Nanobody substitutions against an HTH merR-type domain-containing protein

The target is an HTH merR-type domain-containing protein: MTLGREVEGVIWMTVREAAAFTGRRVDTIYSWERRGLLTDPRRDEHGRRIYRQQQIADVEFAVRERAKRILNRQAA
The binder is a nanobody, and its starting sequence is: QVQLQESGGGLVQAGGSLRLSCAASGGDMDLYIFGWFRQAPGKEREFVAASSDILGKTYYADSVRGRFTISRDNAKNTVYLEMNSLKPEDTAVYYCAAVIVSYNLGRRASDYRFWGQGTQVTVSS

Here is the predicted structure of the unmutated complex.
Amino acid sequence: MTLGREVEGVIWMTVREAAAFTGRRVDTIYSWERRGLLTDPRRDEHGRRIYRQQQIADVEFAVRERAKRILNRQAA
Amino acid sequence: QVQLQESGGGLVQAGGSLRLSCAASGGDMDLYIFGWFRQAPGKEREFVAASSDILGKTYYADSVRGRFTISRDNAKNTVYLEMNSLKPEDTAVYYCAAVIVSYNLGRRASDYRFWGQGTQVTVSS
Repeated sequence: MTLGREVEGVIWMTVREAAAFTGRRVDTIYSWERRGLLTDPRRDEHGRRIYRQQQIADVEFAVRERAKRILNRQAA
Repeated sequence: QVQLQESGGGLVQAGGSLRLSCAASGGDMDLYIFGWFRQAPGKEREFVAASSDILGKTYYADSVRGRFTISRDNAKNTVYLEMNSLKPEDTAVYYCAAVIVSYNLGRRASDYRFWGQGTQVTVSS
């Protein structure tokens, strides 16, 4: 039902929640962290990194659009 | 984390040309919108140009349209601003900025996440 937590009107997600939200593997979200695509994490009450949902959505959108461009070039 | 470093600023006479460069660190530069902004003394930071490779979109401020060209070389992780027909009112510190691409390509400074330190451009009459 609900992924992440709301803080002052903003939804924040752990890496695992981001994977569920995007339908990506957890390893994919970790790779986004290593590549610098995710920034400005906060820590939750258990010390886990959390990111704004909108940042997660923006990165997923960007990588999906890149993949579409690659497939379109190959199909042409 | 994306880090940006501008270069290519300097002193040039009115009517002259300069090309600014913005070296970006890290991979996946095609996933970013890059923008150029400028700030003259005593004024607010002003949008100049923006480019998104993935969305194929380019925007220019009206004051520079036809004179400035934004471009990028993804192999070199570098974004350029070619400035022609320079005027004294183009005098400013020029900043490179970046943010992950979205449908709503922002032309406001508040839309951008990563910023360079700036390079001075001075156009003498």

Every structure and every binding effect described here is computed, and nothing has been measured. Residues are numbered sequentially along each chain as shown.

1. Round 1 applies D28N/L31V/Y103E to the starting design, with two substitutions in CDR1 and one in CDR3. The predicted effect is strongly negative, so the starting design remains the incumbent. In it, the binder's Asp28 forms salt bridges with the target's Arg35 and Arg66 and packs against Leu37. Leu31 packs on Leu37, Ala62, Val63 and Arg66 of the target, while Tyr103 rests on Phe61. No reliable placement is predicted for the replacements. Asn28 has no charge to offer the two arginines, which probably contributes, but the three changes cannot be separated.

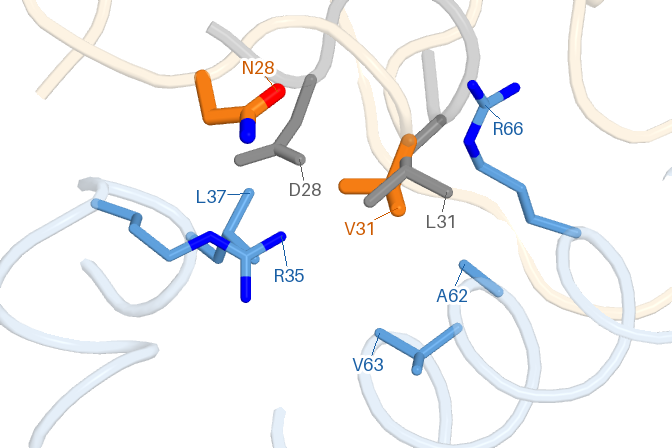
Close-up of L31V and D28N, with the old side chains gray, the new ones orange and the target's Arg35, Leu37, Ala62, Val63 and Arg66 blue. The close-ups each come from a single predicted structure, whose polar contacts are dashed; the description keeps to bonds found in a majority of the models.

2. Round 2 tests D30Y/Y32F/I54T, again on the starting design. The predicted effect is strongly negative, and the incumbent is unchanged. Asp30, in CDR1, makes a salt bridge with the target's Arg66. Its neighbor Tyr32 packs on Leu37, and Ile54 in CDR2 packs on Glu65 and Arg66. The variant's interface is not predicted with confidence, so its new contacts cannot be read. One likely cost is the negative charge at position 30, which tyrosine cannot supply to Arg66.

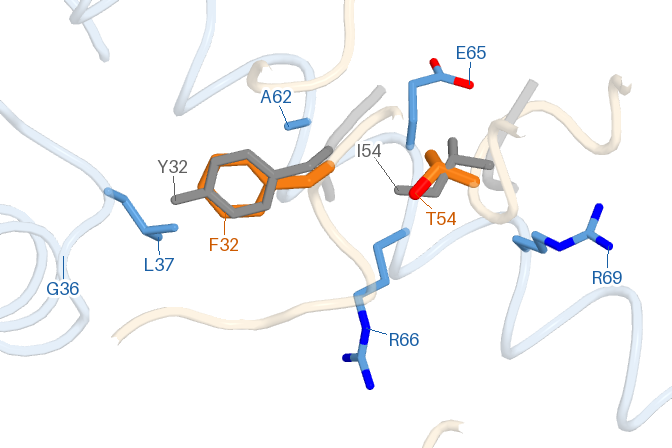
Close-up of I54T and Y32F, with the target's Gly36, Leu37, Ala62, Glu65, Arg66 and Arg69.

3. Round 3 combines L31Y/V101M/R113T on the same incumbent. The predicted effect is again strongly negative, and the starting design stays in place. Here the new contacts are visible. Tyr31 keeps all of Leu31's target contacts and adds packing and a hydrogen bond to Arg35. Met101, in CDR3, extends Val101's packing on Ala62 to Phe61 and Glu65. Elsewhere, however, Asp28 loses its salt bridge with Arg66, Ile100 comes off Asp58, and Thr113 does not replace Arg113's salt bridge with the target's Asp40. The lost charge pairs may outweigh the added packing.

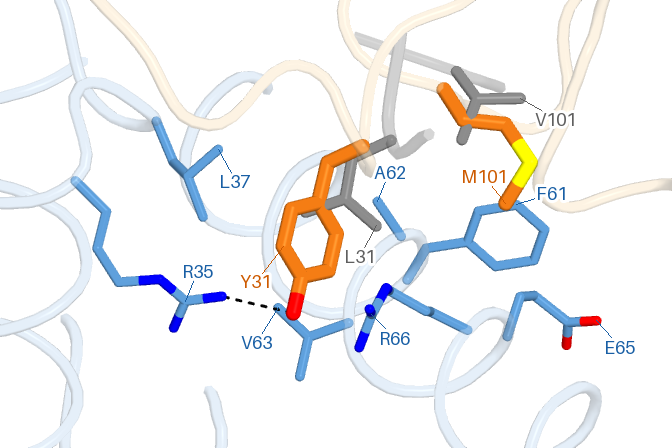
Close-up of L31Y and V101M, with the target's Arg35, Leu37, Phe61, Ala62, Val63, Glu65 and Arg66.

4. Round 4 makes Y32F/I100N/S102G on the starting design. This too has a strongly negative predicted effect, and the incumbent holds. Before the change, Tyr32 packs on the target's Leu37 and Ile100 packs on Asp58, with Ser102 only grazing Asp58 and Phe61. The model gives no dependable position for the new residues. Asn100 is smaller and more polar than isoleucine, so weaker packing there is a plausible part of the loss.

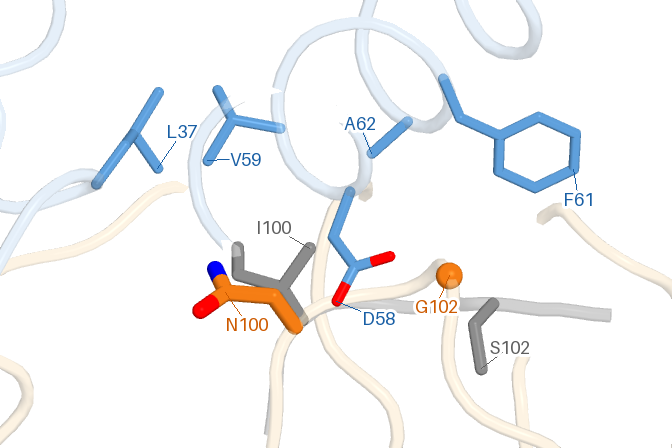
Close-up of I100N and S102G, the variant laid onto the earlier design's pose, with the target's Leu37, Asp58, Val59, Phe61 and Ala62.

5. Round 5 brings in L31R/I54V/Y103F, one substitution in each CDR. The predicted effect is strongly negative, and the starting design is kept. Leu31 sits in a mostly greasy patch formed by the target's Leu37, Ala62 and Val63, with Arg66 alongside. Ile54 covers Glu65 and Arg66, and Tyr103 covers Phe61. The variant's pose is too uncertain to show what replaces these contacts. Arg31 would put a positive charge near Arg66, a likely source of repulsion.

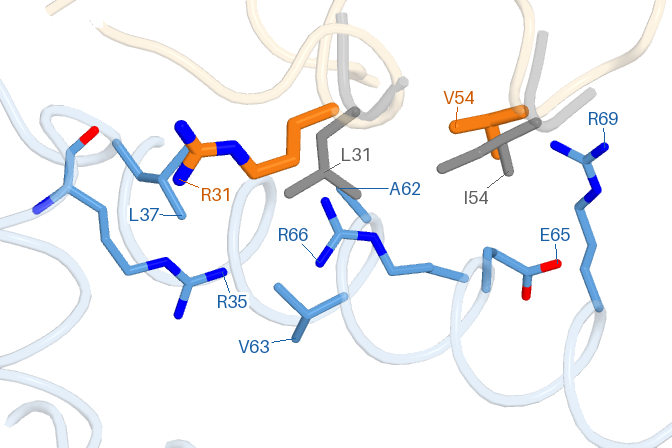
Close-up of L31R and I54V, the variant laid onto the earlier design's pose, with the target's Arg35, Leu37, Ala62, Val63, Glu65, Arg66 and Arg69.

6. Round 6 substitutes D30F/V101W/R113N in the starting design. The predicted effect is strongly negative, so nothing is carried forward. The incumbent's Asp30 pairs with the target's Arg66, Val101 packs on Ala62, and Arg113 pairs with Asp40. None of the replacements is placed confidently. Phe30 and Asn113 are both uncharged, so the likeliest reason is the loss of two salt bridges, although the bulky Trp101 could also contribute.

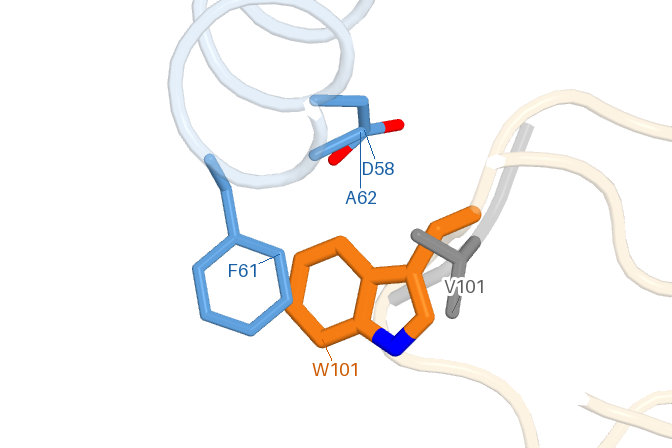
Close-up of V101W, the variant laid onto the earlier design's pose, with the target's Asp58, Phe61 and Ala62.

7. Round 7 pairs the CDR1 change D30N with I54L in CDR2 and V101T in CDR3. For this trio the predicted effect is strongly negative, and the starting design continues as the incumbent. Asp30's salt bridge with the target's Arg66 is at stake once more, along with Ile54's packing on Glu65 and Arg66 and Val101's on Ala62. The new interface is not resolved with confidence. Asparagine is close to aspartate in size but carries no charge, so the missing charge is a reasonable suspect.

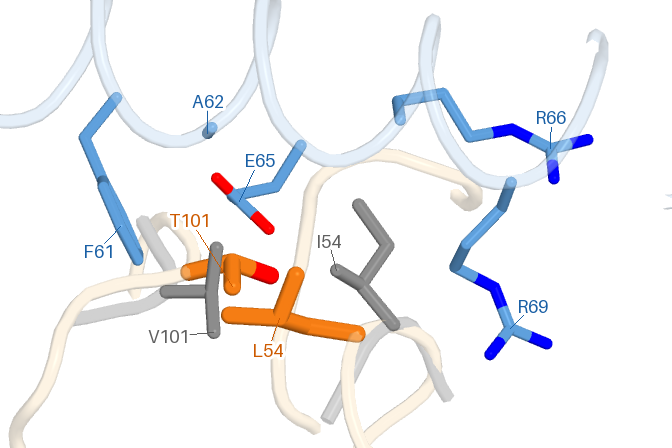
Close-up of I54L and V101T, with the target's Phe61, Ala62, Glu65, Arg66 and Arg69.

8. Round 8 places I100M/Y103M/R113S in CDR3 of the starting design. The predicted effect is strongly negative, and the incumbent survives. Met100 actually reaches more of the target than Ile100 did, touching Leu37, Val59 and Ala62 as well as Asp58. Met103 still packs on Phe61. What disappears is Arg113's salt bridge with the target's Asp40, since Ser113 has no steady contact. Loss of that charge pair may explain the result, though methionine's flexibility could also play a part.

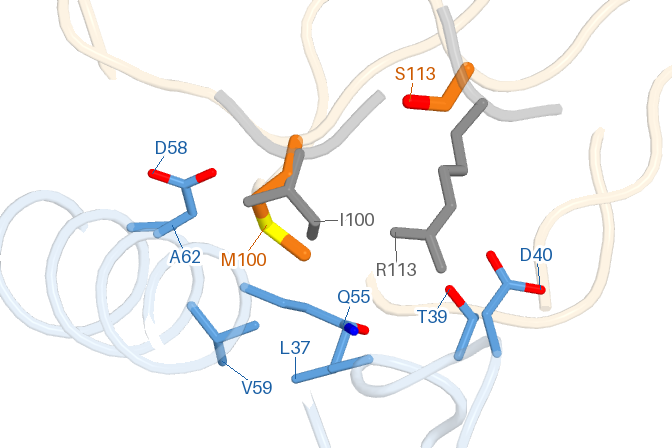
Close-up of I100M and R113S, with the target's Leu37, Thr39, Asp40, Gln55, Asp58, Val59 and Ala62.

9. Round 9 introduces D28E/V101T/N104R into the starting design. The predicted effect is positive, and this variant becomes the new incumbent. Glu28 retains the salt bridges with the target's Arg35 and Arg66, though not the packing on Leu37. Thr101 makes only marginal contact with Asp58, Phe61 and Ala62. Arg104, replacing an asparagine with no steady contact, gains a salt bridge with Asp58, and Ile100 now also packs on Ala62. The new opposite-charge pair at Asp58 is the most natural explanation, but the three substitutions arrive together.

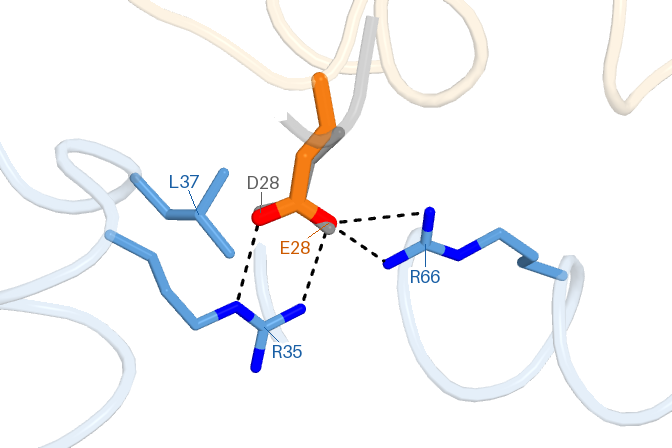
Close-up of D28E, with the target's Arg35, Leu37 and Arg66.

10. Round 10 builds on that incumbent with L31F/S102Q/F114L. The predicted effect is strongly negative, and the round 9 design is retained. Phe31 keeps Leu31's contacts with the target's Leu37, Ala62 and Arg66 and adds Val63, while Gln102 hydrogen-bonds to Asp58 where Ser102 merely packed. Against this, Arg104 loses its salt bridge with Asp58, and Leu114 drops Phe114's packing on Thr39. Losing the charge pair probably matters, but no single substitution can be blamed.

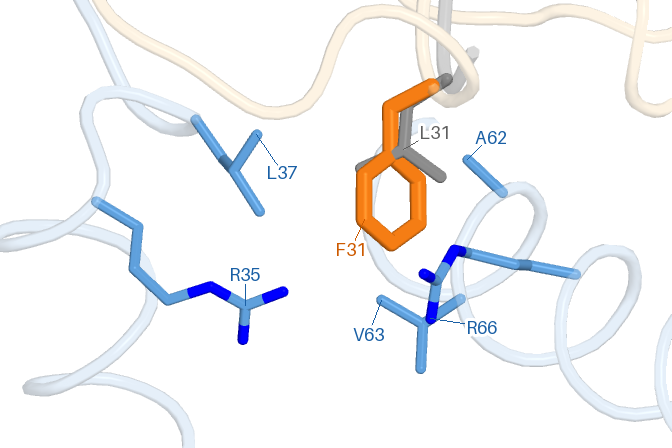
Close-up of L31F, with the target's Arg35, Leu37, Ala62, Val63 and Arg66.

11. Round 11 takes the round 9 design and adds I54L/Y103P/A109V. The predicted effect is positive, and the variant is the new incumbent. Leu54 preserves the packing on the target's Ala62, Glu65 and Arg66, although the backbone hydrogen bond from position 54 to Arg69 is no longer seen. Pro103 still packs on Phe61, and position 109 in CDR3 has no steady target contact before or after. These contacts do not account for the gain. Proline's rigidity might help hold the loop, but that remains a guess.

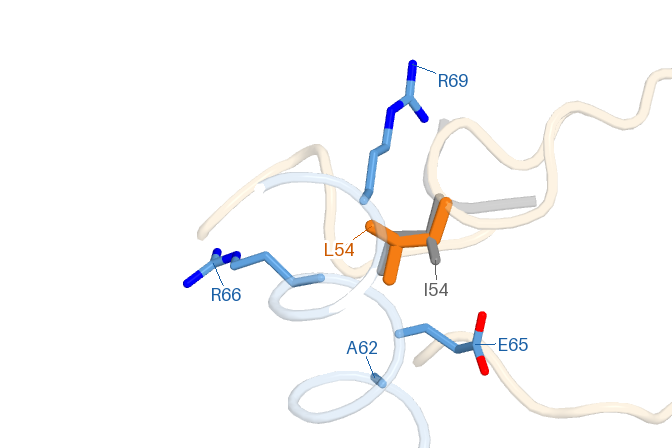
Close-up of I54L, with the target's Ala62, Glu65, Arg66 and Arg69.

12. Round 12 tries L31K/I100T/R113K on the round 11 design. The predicted effect is strongly negative, and the incumbent stays. Leu31 is packed on the target's Leu37, Ala62 and Arg66, and Ile100 on Asp58, Val59 and Ala62. Arg113 pairs with Asp40 but also lies near the like-charged Arg52. No trustworthy pose emerges for the variant. Lys31 would bring a positive charge toward Arg66, and Thr100 is smaller and more polar than isoleucine, so both could plausibly hurt.

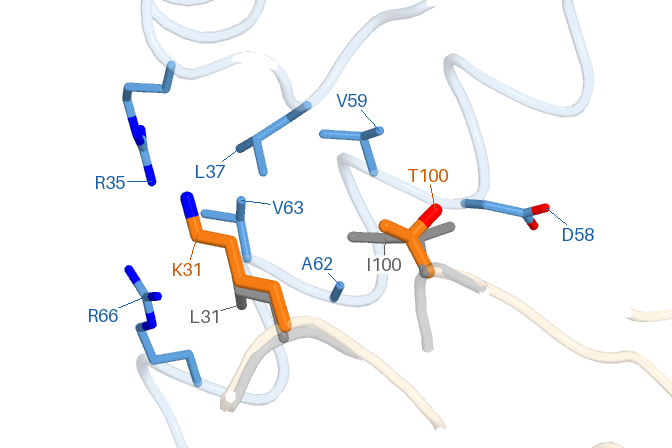
Close-up of L31K and I100T, the variant laid onto the earlier design's pose, with the target's Arg35, Leu37, Asp58, Val59, Ala62, Val63 and Arg66.

13. Round 13 applies E28K/L31I/T101W to the same incumbent. Its predicted effect is strongly negative, so the round 11 design carries on. Glu28 holds salt bridges with the target's Arg35 and Arg66, Leu31 contributes packing beside it, and Thr101 touches its neighbors only lightly. The replacements cannot be placed with confidence. Lys28 reverses the charge facing two arginines, which probably turns attraction into repulsion.

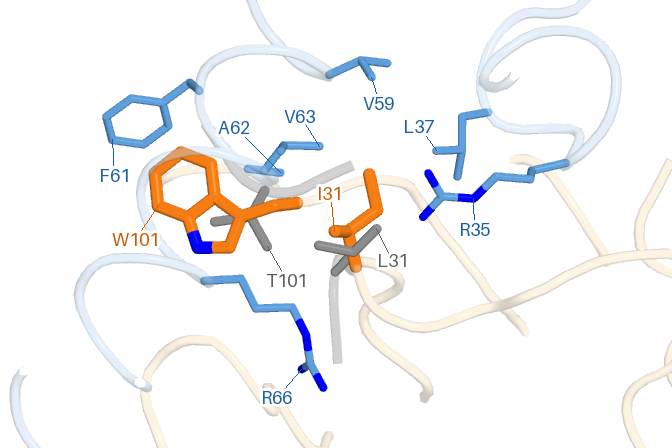
Close-up of L31I and T101W, with the target's Arg35, Leu37, Val59, Phe61, Ala62, Val63 and Arg66.

14. Round 14 puts E28P/L55I/S102G on the round 11 design. The predicted effect is strongly negative, and the incumbent does not change. Pro28 packs on the target's Leu37 but cannot form the salt bridges Glu28 makes with Arg35 and Arg66. In CDR2, Ile55 keeps Leu55's packing on Phe61 but not on Glu65. Gly102 makes the same slight contacts as Ser102, yet the Arg104 salt bridge with Asp58 is gone. Fewer charge pairs across the interface is the likely theme.

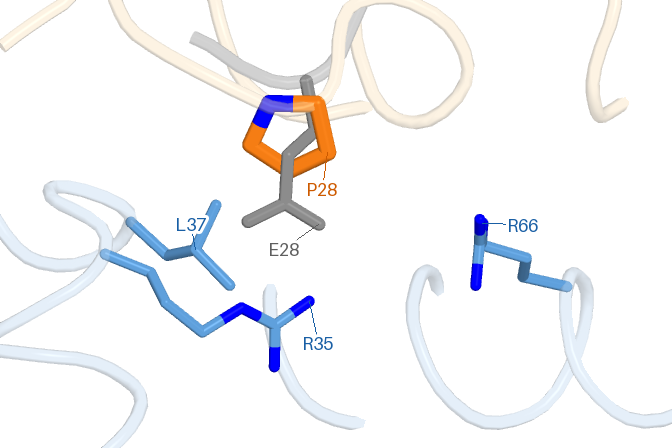
Close-up of E28P, with the target's Arg35, Leu37 and Arg66.

15. Round 15 adds D53E/G56D in CDR2 and G106A in CDR3 to the round 11 design. The predicted effect is positive, and this version takes over as the incumbent. Position 53 keeps its backbone hydrogen bond to the target's Arg69 after the change. Neither position 56 nor position 106 has a steady target contact with the old residue or the new one. The listed contacts therefore leave the improvement unexplained.

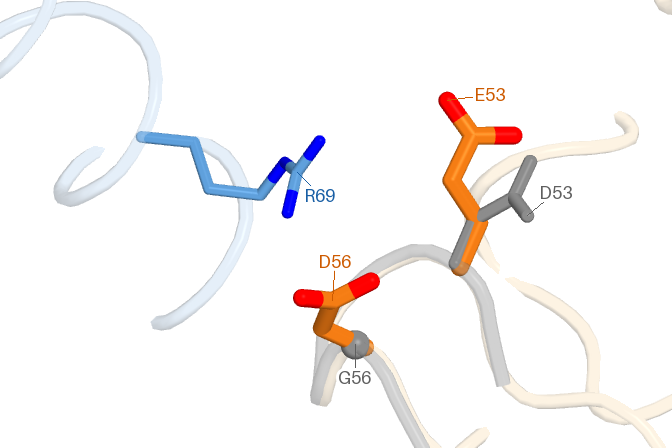
Close-up of D53E and G56D, with the target's Arg69.

16. Round 16 tests L31V/L54E/T101M on the round 15 design. The predicted effect is strongly negative, and the incumbent is kept. Val31 retains packing on the target's Arg66 but loses Leu37 and Ala62. Glu54 gains a salt bridge with Arg69 while giving up Leu54's packing on Ala62, Glu65 and Arg66. Met101 packs more firmly on Phe61 and Ala62. Valine's smaller side chain probably leaves the patch around Leu37 less well covered, and the new salt bridge does not compensate.

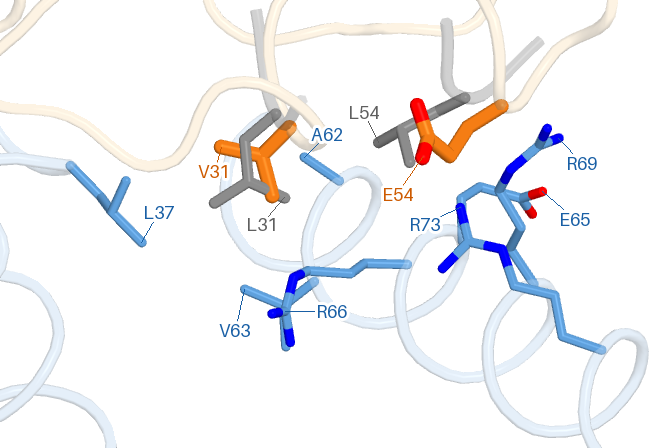
Close-up of L54E and L31V, with the target's Leu37, Ala62, Val63, Glu65, Arg66, Arg69 and Arg73.

17. Round 17 makes L31M/Y32K/R113Y on the round 15 design. The predicted effect is strongly negative, and the incumbent remains. Leu31 and Tyr32 both pack on the target's Leu37, with Leu31 also covering Ala62 and Arg66. Arg113 now shows only an unfavorable closeness to Arg52. The variant has no reliable pose, so the cause stays open. Replacing aromatic Tyr32 with charged lysine beside a greasy leucine is one plausible cost, and removing Arg113's like-charge clash does not rescue the trio.

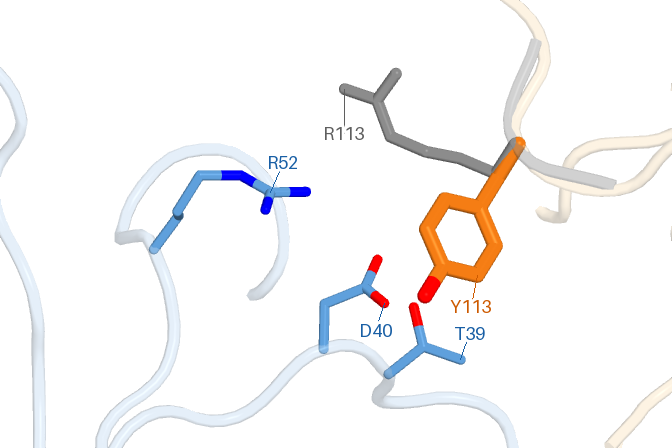
Close-up of R113Y, the variant laid onto the earlier design's pose, with the target's Thr39, Asp40 and Arg52.

The overall best is the round 15 design, whose predicted effect relative to the start is strongly positive: QVQLQESGGGLVQAGGSLRLSCAASGGEMDLYIFGWFRQAPGKEREFVAASSELLDKTYYADSVRGRFTISRDNAKNTVYLEMNSLKPEDTAVYYCAAVITSPRLARRVSDYRFWGQGTQVTVSS

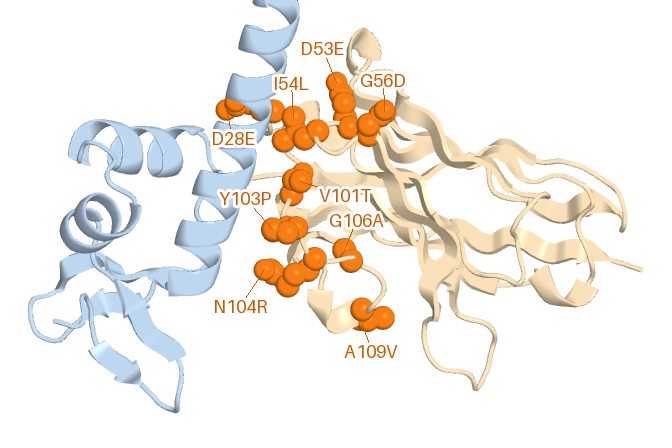
The whole final complex, with the target pale blue, the binder pale orange and the side chains that differ from the start shown as orange spheres.

What the predictions favor is a binder that answers this target's arginines with acid and covers the greasy surface between them. At position 28, glutamate keeps the salt bridges with Arg35 and Arg66, while the variants with asparagine, lysine or proline all fare badly. Aspartate at 30 also pairs with Arg66, and no variant that replaces it does well. Leucine at 31 suits the patch of Leu37, Ala62 and Arg66. Larger, smaller and charged replacements all appear in losing variants, even when they add contacts, though always alongside other changes.

Tyrosine at 32 and isoleucine at 100 are best left alone on present evidence. Position 54 favors a greasy side chain, with leucine in the final design, although leucine also appears in one losing trio. Position 101 tolerates threonine, while methionine and tryptophan occur only in losing variants. Proline at 103 keeps the packing on Phe61, and arginine at 104 supplies a positive charge for Asp58. Arginine at 113 is less clear: every variant that replaces it loses, yet in the final design it sits near Arg52 without its earlier partner, Asp40.

The things to avoid are positive charge facing Arg35 and Arg66, loss of the acids in CDR1, and changes that disturb the Arg104 pairing with Asp58. Extra contacts alone are a poor guide, since several variants gain them and still score a strongly negative predicted effect. Because substitutions were always made in threes, these position-by-position lessons remain inferences.